Nanobody variants against 7,8-dihydroneopterin aldolase

The target was 7,8-dihydroneopterin aldolase, a folate biosynthesis enzyme, from the Bacteroidota/Chlorobiota group. The site comprised a helix, a neighboring strand and the loops following each.

Target sequence: MKKSLTKLTIKNLEFYAFHGVKDEEKKLGGRYQMDLELYYDSTNAIANDKLSSALNFEDILYTIAGELSQKNFNLIETLAHQILSVVADNYPILSKAIVRIRKFNIPFKGILDYIETEQYFERD

Starting nanobody: QVQLVETGGGLVQAGGSLRLSCAASGRLFSFYTIAWFRQAPGTEREFVALINHKGETDYADSVKGRFVISRDNDKNMAYLQMNSLKSEDTAIYYCGAVLQFGTGPPYGEEHYAYWGQGTQVTVSS

Here is the predicted structure of the unmutated complex.
Amino acid sequence: MKKSLTKLTIKNLEFYAFHGVKDEEKKLGGRYQMDLELYYDSTNAIANDKLSSALNFEDILYTIAGELSQKNFNLIETLAHQILSVVADNYPILSKAIVRIRKFNIPFKGILDYIETEQYFERD
Amino acid sequence: QVQLVETGGGLVQAGGSLRLSCAASGRLFSFYTIAWFRQAPGTEREFVALINHKGETDYADSVKGRFVISRDNDKNMAYLQMNSLKSEDTAIYYCGAVLQFGTGPPYGEEHYAYWGQGTQVTVSS
């Protein structure tokens, strides 16, 4: 049997935040969604059928929330980069990760639904 | 997919105490900021207290020093201990929940994604 890296996906995670450059965004905040795709070797977790050998998505979300609790950003690109940095620094088992951030409360209401940025990292 | 249910409301004499509970169902409760809001007849919902995922708290000026918010993540519960109650505290109390990545206290009702049905608190003089 040929095996590739295992992909774990967190999809459509809703959150609220006060990111942005405009005063309205900083005061009123906005609604956001995140996708997070995480790639790792799950051989030990599958062989042992144990969560302690697997990637724990609840711990990842707690870590992101904690590490980002001290600051807001002007750009959703910066937010995405910071989320990737937190994930990369805290989870060395990951070979690759992709993040997508969607921002809904934008000043073009009625013209578009959201803007989205996508970023990734890969380890050598 | 978080469901919230408030309990512990009732009738109490001025100067008395009540403890409200907010029971959450669903996964990921420990990551959410939980808040209490209240609404008296003819008014908008107003912020009372919040507690974030790290246990940090904030309070409306009108309740500071009298109310204490807390949480028990193992039981998926949040609590509002209300002491030295006044007639002005009479309202329906709601708990709300929201996930945040960033800073900034979510003081507005529009910031919260999930709500309970509310519990009535009535303070008699």

All structures were computed, and every verdict on binding came from prediction rather than measurement. Numbering runs sequentially along each chain, without an antibody scheme. Each variant was made from, and compared with, the best design so far, called the template. Changed residues always belong to the nanobody, and the residues they touch to the target.

The first variant had asparagine in place of Leu28, threonine in place of Lys54 and threonine in place of Leu99. Leu28 had rested on target Glu58 and Leu61, Lys54 had hydrogen-bonded to Ser69, and Leu99 had covered Leu13 and Phe15 while pairing backbones with Tyr16. Swapped into the template, these changes severely impaired predicted binding. No reliable pose emerged, perhaps because two hydrophobic contacts had turned polar.

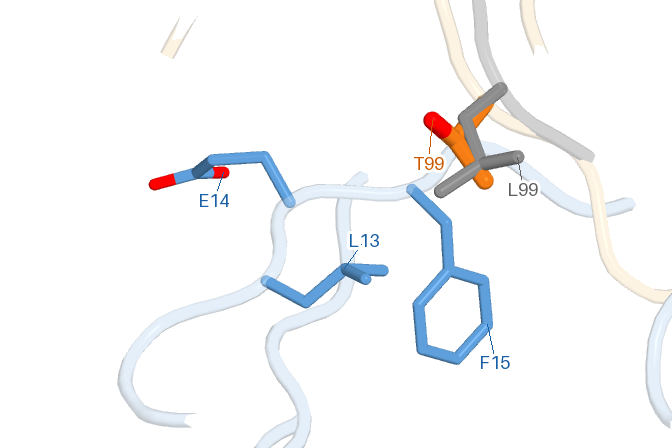
Threonine in place of Leu99 near target Leu13, Glu14 and Phe15, with the old side chain gray, the new one orange and target residues blue. These views use one predicted model apiece and draw its polar contacts as dashes; some don't hold up in repeat predictions, and the text doesn't count them.

Glutamate in place of Gly102, valine in place of Gly104 and lysine in place of Pro106 came next, all in CDR3. Gly102 had lain loosely by target His19, Leu68, Ser69, Lys71 and Asn72, and the others had grazed Phe18. With these applied, binding was expected to weaken greatly. The nanobody could not be placed with confidence, possibly because its loop needed the small, flexible glycines.

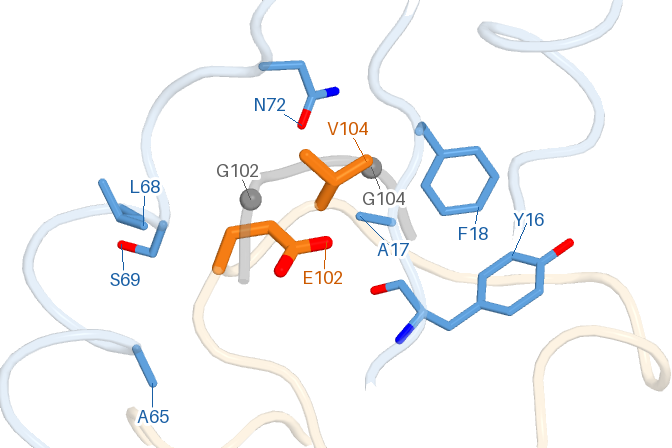
Glutamate in place of Gly102 and valine in place of Gly104, laid onto the template's pose near target Phe18, Leu68, Ser69 and Asn72.

Another variant had leucine in place of His53, histidine in place of Gln100 and glutamine in place of His111. His53 had packed against target Tyr62 and Ala65, and Gln100 had brushed Tyr16, Phe18 and Ala65. His111 had contacted Tyr16 and Phe18 and hydrogen-bonded to the backbone of target Leu28. Predicted binding strength stayed about the same, and the template was kept. Leu53 held Tyr62, His100 met Phe18 and Gln111 preserved the histidine's contacts. Nanobody Phe101 lost target Met34 and Ile64, so gains and losses may have cancelled.

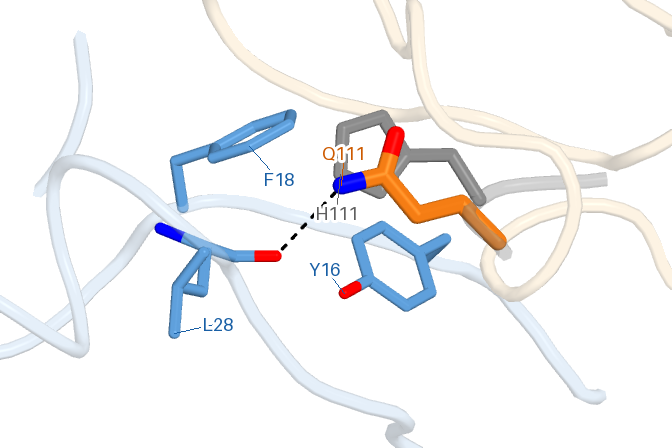
Glutamine in place of His111 beside target Tyr16, Phe18 and Leu28.

Histidine in place of Phe31, isoleucine in place of Lys54 and arginine in place of Gly102 were tried together. Phe31 had covered target Leu61 and Tyr62, Lys54 had bonded to Ser69, and Gly102 had lain near Leu68. In the prediction, this nanobody badly underperformed the template. Without a dependable pose, crowding by arginine and the loss of the helix contacts were both plausible causes.

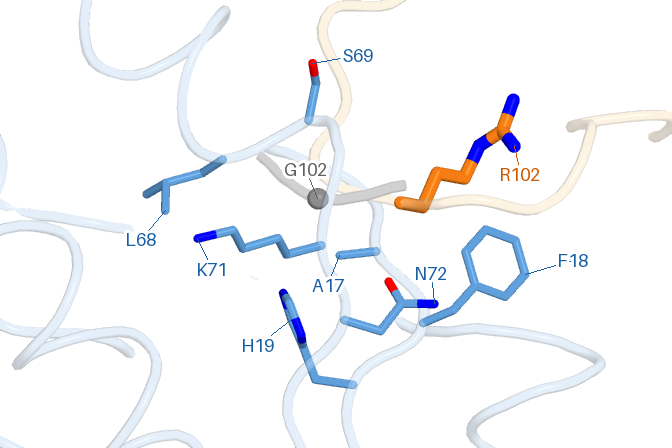
Arginine in place of Gly102 among target Phe18, His19, Leu68, Ser69 and Asn72.

Leucine in place of His53 and glutamine in place of His111 returned, now with leucine in place of Phe101. The histidines had touched target Tyr62 and Ala65, and Tyr16, Phe18 and Leu28, respectively. Phe101 had sat among Leu13, Phe15, Met34, Ile64 and Ala65. This form was predicted to perform better and became the template. Leu101 kept that hydrophobic pocket except for Leu13, along with the backbone bond to His19, and nanobody Lys54 settled against target Gly66 and Ser69. Leucine may have fitted more comfortably, although its effect was not isolated.

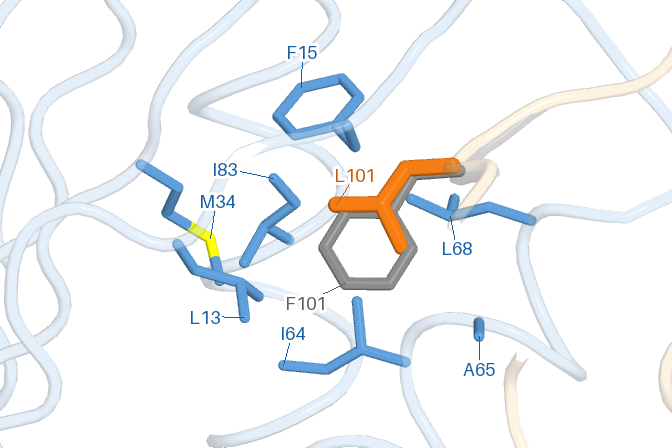
Leucine in place of Phe101 among target Leu13, Phe15, Met34, Ile64 and Ala65.

Serine in place of Gln100 was tested alone. The glutamine had only skimmed target Phe15, Tyr16, Phe18 and Ala65. Once serine was introduced, the modelled interaction weakened sharply. Ser100 bonded to the Tyr16 backbone, while nanobody Thr103 lost its bond to target Ser69. That exchange hardly explained the drop, but a larger side chain may have supported the loop.

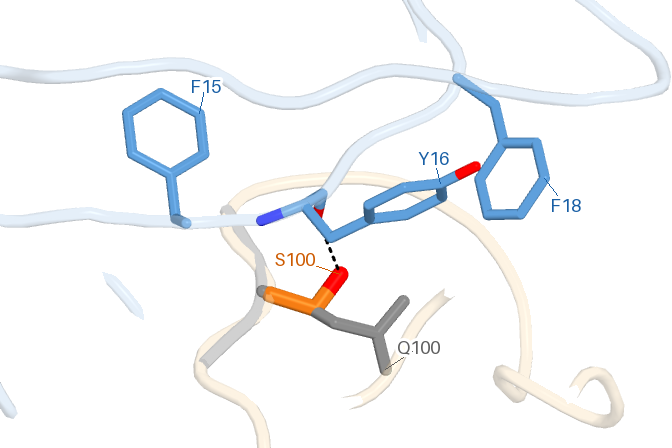
Serine in place of Gln100 beside target Phe15, Tyr16 and Phe18.

The next variant had lysine in place of Leu28, valine in place of Ser30 and glutamate in place of Gly102. Leu28 had packed on target Glu58 and Leu61, with Ser30 just reaching Tyr62 and Gly102 near Leu68. The changes heavily impaired predicted binding. No trustworthy pose was found, as with each earlier replacement of Gly102, which made that position a suspect.

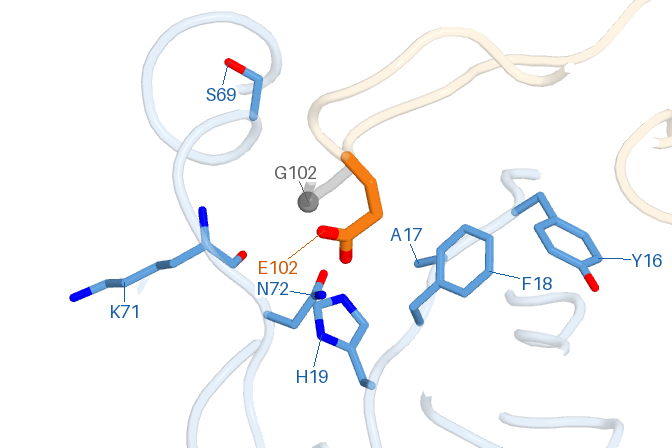
Glutamate in place of Gly102 near target Ala17, Phe18, His19, Ser69 and Asn72.

Tyrosine in place of Phe31, aspartate in place of Lys54 and threonine in place of Gly102 followed. Phe31 had touched target Glu58, Leu61 and Tyr62, Lys54 had bonded to Gly66 and Ser69, and Gly102 had brushed the loop beyond. With these applied, binding was expected to be much weaker. The pose was again uncertain. Aspartate probably could not stand in for lysine's long hydrogen-bond donor, and threonine may have crowded the loop.

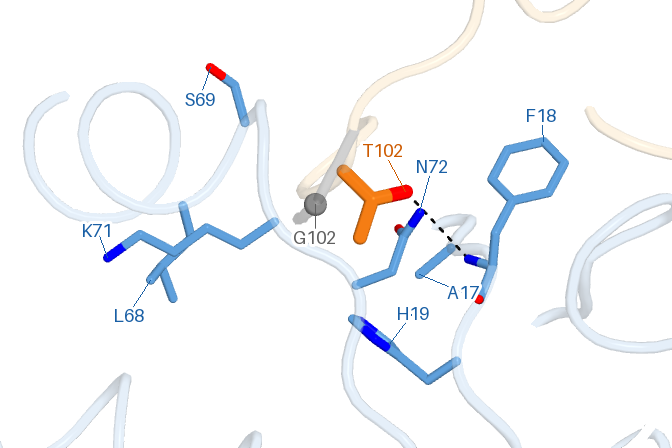
Threonine in place of Gly102 near target Phe18, His19, Leu68, Ser69 and Asn72.

Leucine in place of Pro106 was a single change at a residue that had scarcely reached target Phe18. Predicted binding strength grew greatly, and this variant became the template. Leu106 and its neighbor Pro105 both packed against Phe18, and nanobody Leu53 gained a backbone bond to target Tyr62. Better burial of the Phe18 ring likely outweighed the contacts lost elsewhere, including that of nanobody Leu101 with target Met34.

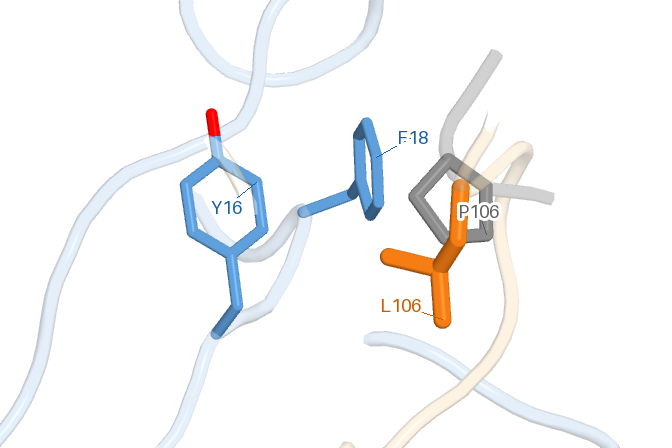
Leucine in place of Pro106 beside target Tyr16 and Phe18.

Phenylalanine in place of Gly104 altered another residue at the edge of target Phe18. The resulting nanobody was predicted to fall far short of the template. The new ring did pack on Phe18, but nanobody Ser30, Lys54 and Thr103 lost contacts with target Tyr62, Gly66 and Lys71, respectively. The loop's shape probably depended on glycine here.

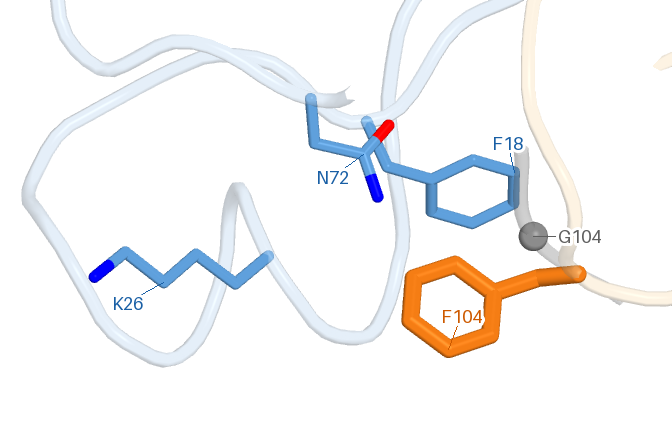
Phenylalanine in place of Gly104 near target Phe18, Lys26 and Asn72.

Aspartate in place of Gly102 was then tried alone. In this template, the glycine's backbone had hydrogen-bonded to that of target Leu68. The aspartate form performed far worse in the prediction. That bond disappeared, and nanobody Ser30 and Leu53 came away from target Tyr62. A side chain here apparently prevented the close approach that glycine allowed.

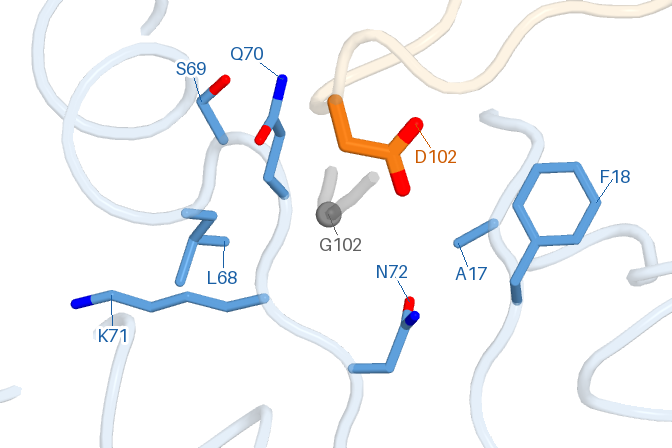
Aspartate in place of Gly102 among target Phe18, Leu68, Ser69, Gln70 and Asn72.

Lysine in place of Ser30, tyrosine in place of Leu53 and isoleucine in place of Gly104 were combined. Ser30 had touched target Tyr62, Leu53 had held Tyr62 and Ala65, and Gly104 had bordered Phe18. Once they were introduced, the modelled interaction weakened markedly. Tyr53 reached Ser69 and Ile104 met Phe18, but the pose shifted and nanobody Leu101 lost its bond to target His19. The added bulk may have displaced the nanobody.

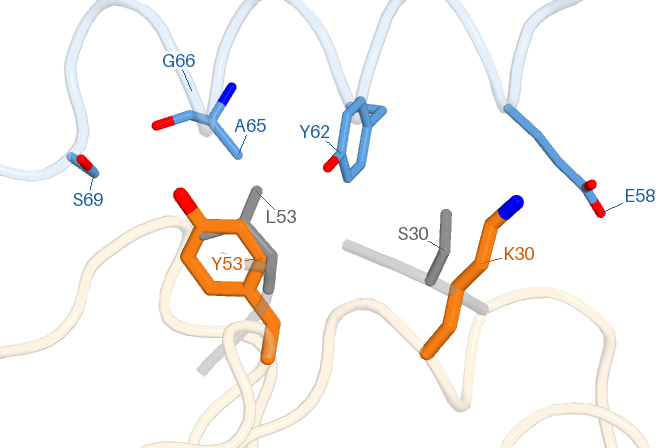
Tyrosine in place of Leu53 and lysine in place of Ser30 along target Glu58, Tyr62, Ala65 and Ser69.

Another variant had leucine in place of Phe29, glycine in place of Ser30 and arginine in place of Gly104. Phe29 had packed against target Phe57 and Glu58, Ser30 against Tyr62, and Gly104 had grazed Phe18. These changes greatly impaired predicted binding. Neither Leu29 nor Arg104 kept a lasting contact, Gly30 hardly reached Tyr62, and nanobody Pro105 left target Phe18. Both CDR1 and CDR3 seemed to have loosened.

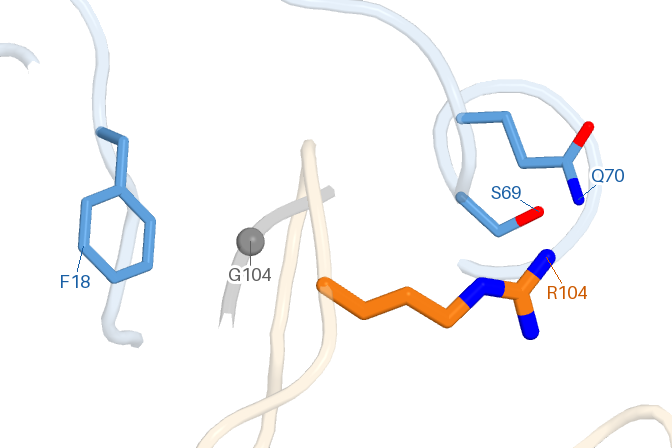
Arginine in place of Gly104 near target Phe18, Ser69 and Gln70.

Alanine in place of Pro105 removed a ring that had rested on target Phe18. With this applied, binding was expected to weaken. Alanine only brushed Phe18, suggesting that proline supplied useful nonpolar surface and perhaps stiffness.

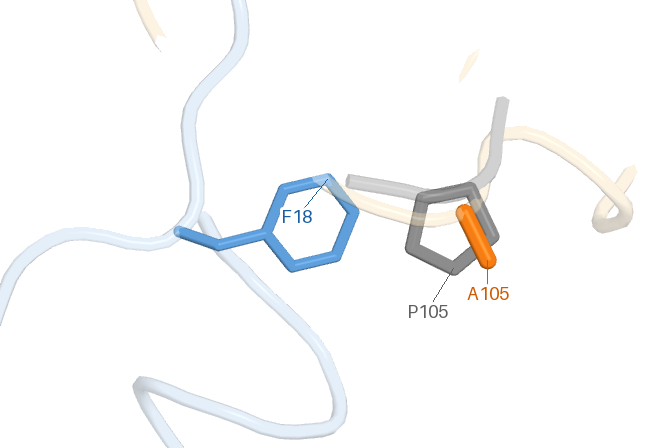
Alanine in place of Pro105 beside target Phe18.

Phenylalanine in place of both Leu99 and Leu101 came with tyrosine in place of Thr103. Leu99 had covered target Leu13 and Phe15, Leu101 had contacted Phe15, Ile64 and Ala65, and Thr103 had lain on Gln70 and Lys71. Predicted binding strength shrank. The rings touched more of the target, with Phe101 reaching Met34 and Ile83, but nanobody Leu53 and Lys54 lost hydrogen bonds to target Tyr62 and Gly66. A bulkier CDR3 may have pushed CDR2 out of position.

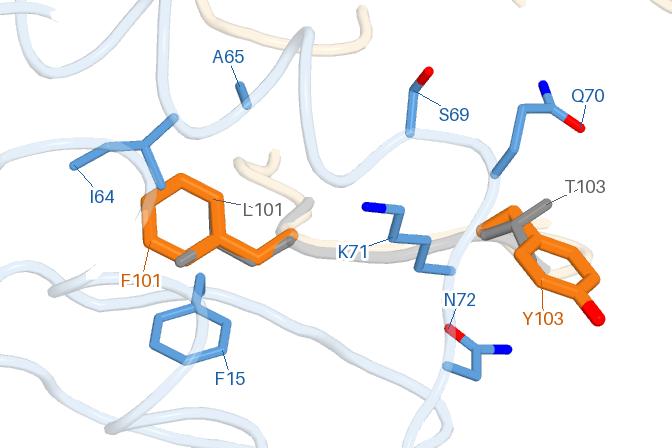
Phenylalanine in place of Leu101 and tyrosine in place of Thr103 near target Phe15, Ile64, Gln70 and Lys71.

Threonine in place of Leu53, asparagine in place of Gly102 and leucine in place of Glu110 followed. Leu53 had held target Tyr62 and Ala65, Gly102 had bonded to Leu68, and Glu110 had skimmed Tyr16. This nanobody was computed to underperform the template by a wide margin. Asn102 bonded to the Phe18 and Lys71 backbones instead of Leu68, Thr53 lost steady contact, and Leu110 touched little. The new bonds apparently could not offset a looser hold on the helix.

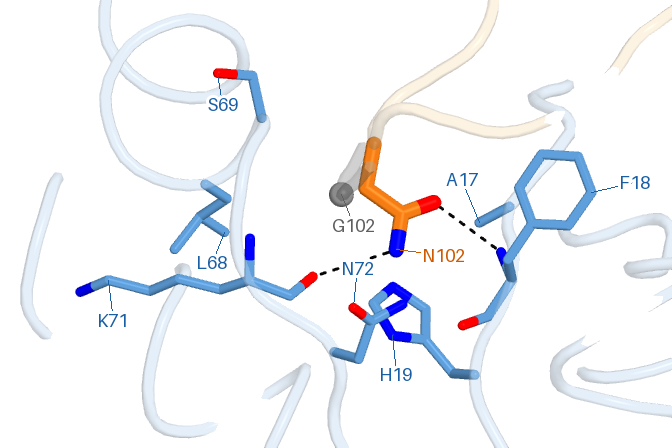
Asparagine in place of Gly102 among target Ala17, Phe18, His19, Ser69 and Lys71.

Valine in place of Leu101, aspartate in place of Thr103 and serine in place of Gly104 were also combined. Leu101 had occupied the pocket at target Phe15 and Ile64, Thr103 had touched Gln70, Lys71 and Asn72, and Gly104 had bordered Phe18. This form was predicted to perform far worse. The pose moved, Val101 went to Ala17, Leu68 and Lys71, Asp103 lost contact, and Ser104 met Phe18. Valine may have been too short for the pocket, though losing the glycine could also have been responsible.

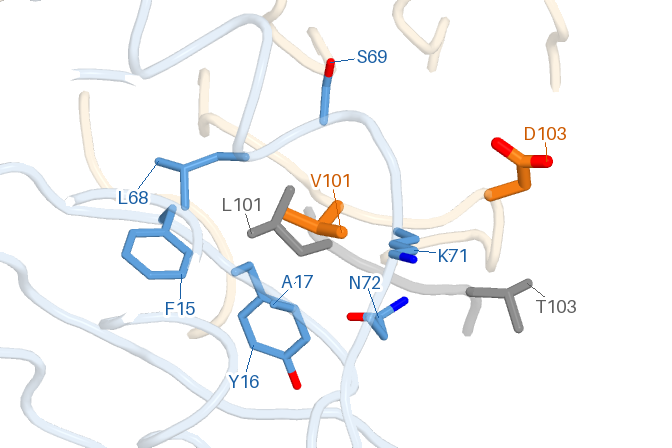
Valine in place of Leu101 and aspartate in place of Thr103, with the template laid onto the new pose, near target Phe15, Ala17, Leu68 and Lys71.

The best design overall carried leucine in place of His53, Phe101 and Pro106, and glutamine in place of His111. It was predicted to bind far better than the start, with a confidently modelled interface.

Final nanobody: QVQLVETGGGLVQAGGSLRLSCAASGRLFSFYTIAWFRQAPGTEREFVALINLKGETDYADSVKGRFVISRDNDKNMAYLQMNSLKSEDTAIYYCGAVLQLGTGPLYGEEQYAYWGQGTQVTVSS

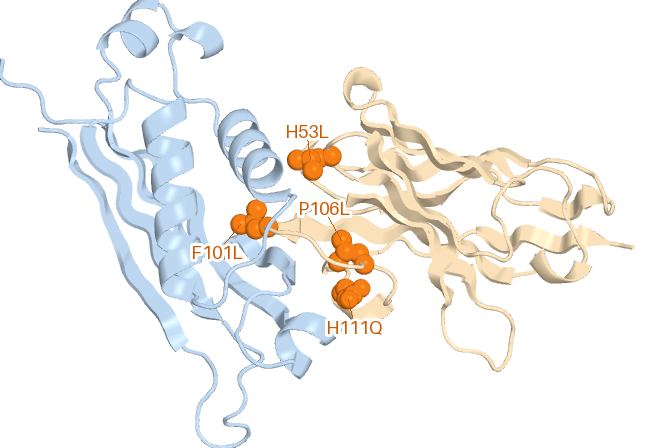
The whole final complex, with the target pale blue, the nanobody pale orange and side chains that differ from the start as orange spheres.

The predictions favored a CDR3 with moderately sized hydrophobic side chains: Leu99 on target Leu13 and Phe15, Leu101 in the pocket of Phe15, Ile64 and Ala65, and Pro105 and Leu106 on Phe18. Backbone hydrogen bonds tied nanobody positions 99, 101, 102 and 103 to target Tyr16, His19, Leu68 and Asn72, respectively. Along the target helix, the favored design set Phe29, Ser30, Phe31 and Leu53 against the stretch from Phe57 to Ala65, with Arg27 forming a salt bridge to target Glu58 and Lys54 bonding to target Gly66 and Ser69. The predictions argued against replacing nanobody Gly102 or Gly104, shrinking Gln100 or Pro105, and loading CDR3 with several aromatic rings, even where the new side chains made contacts of their own.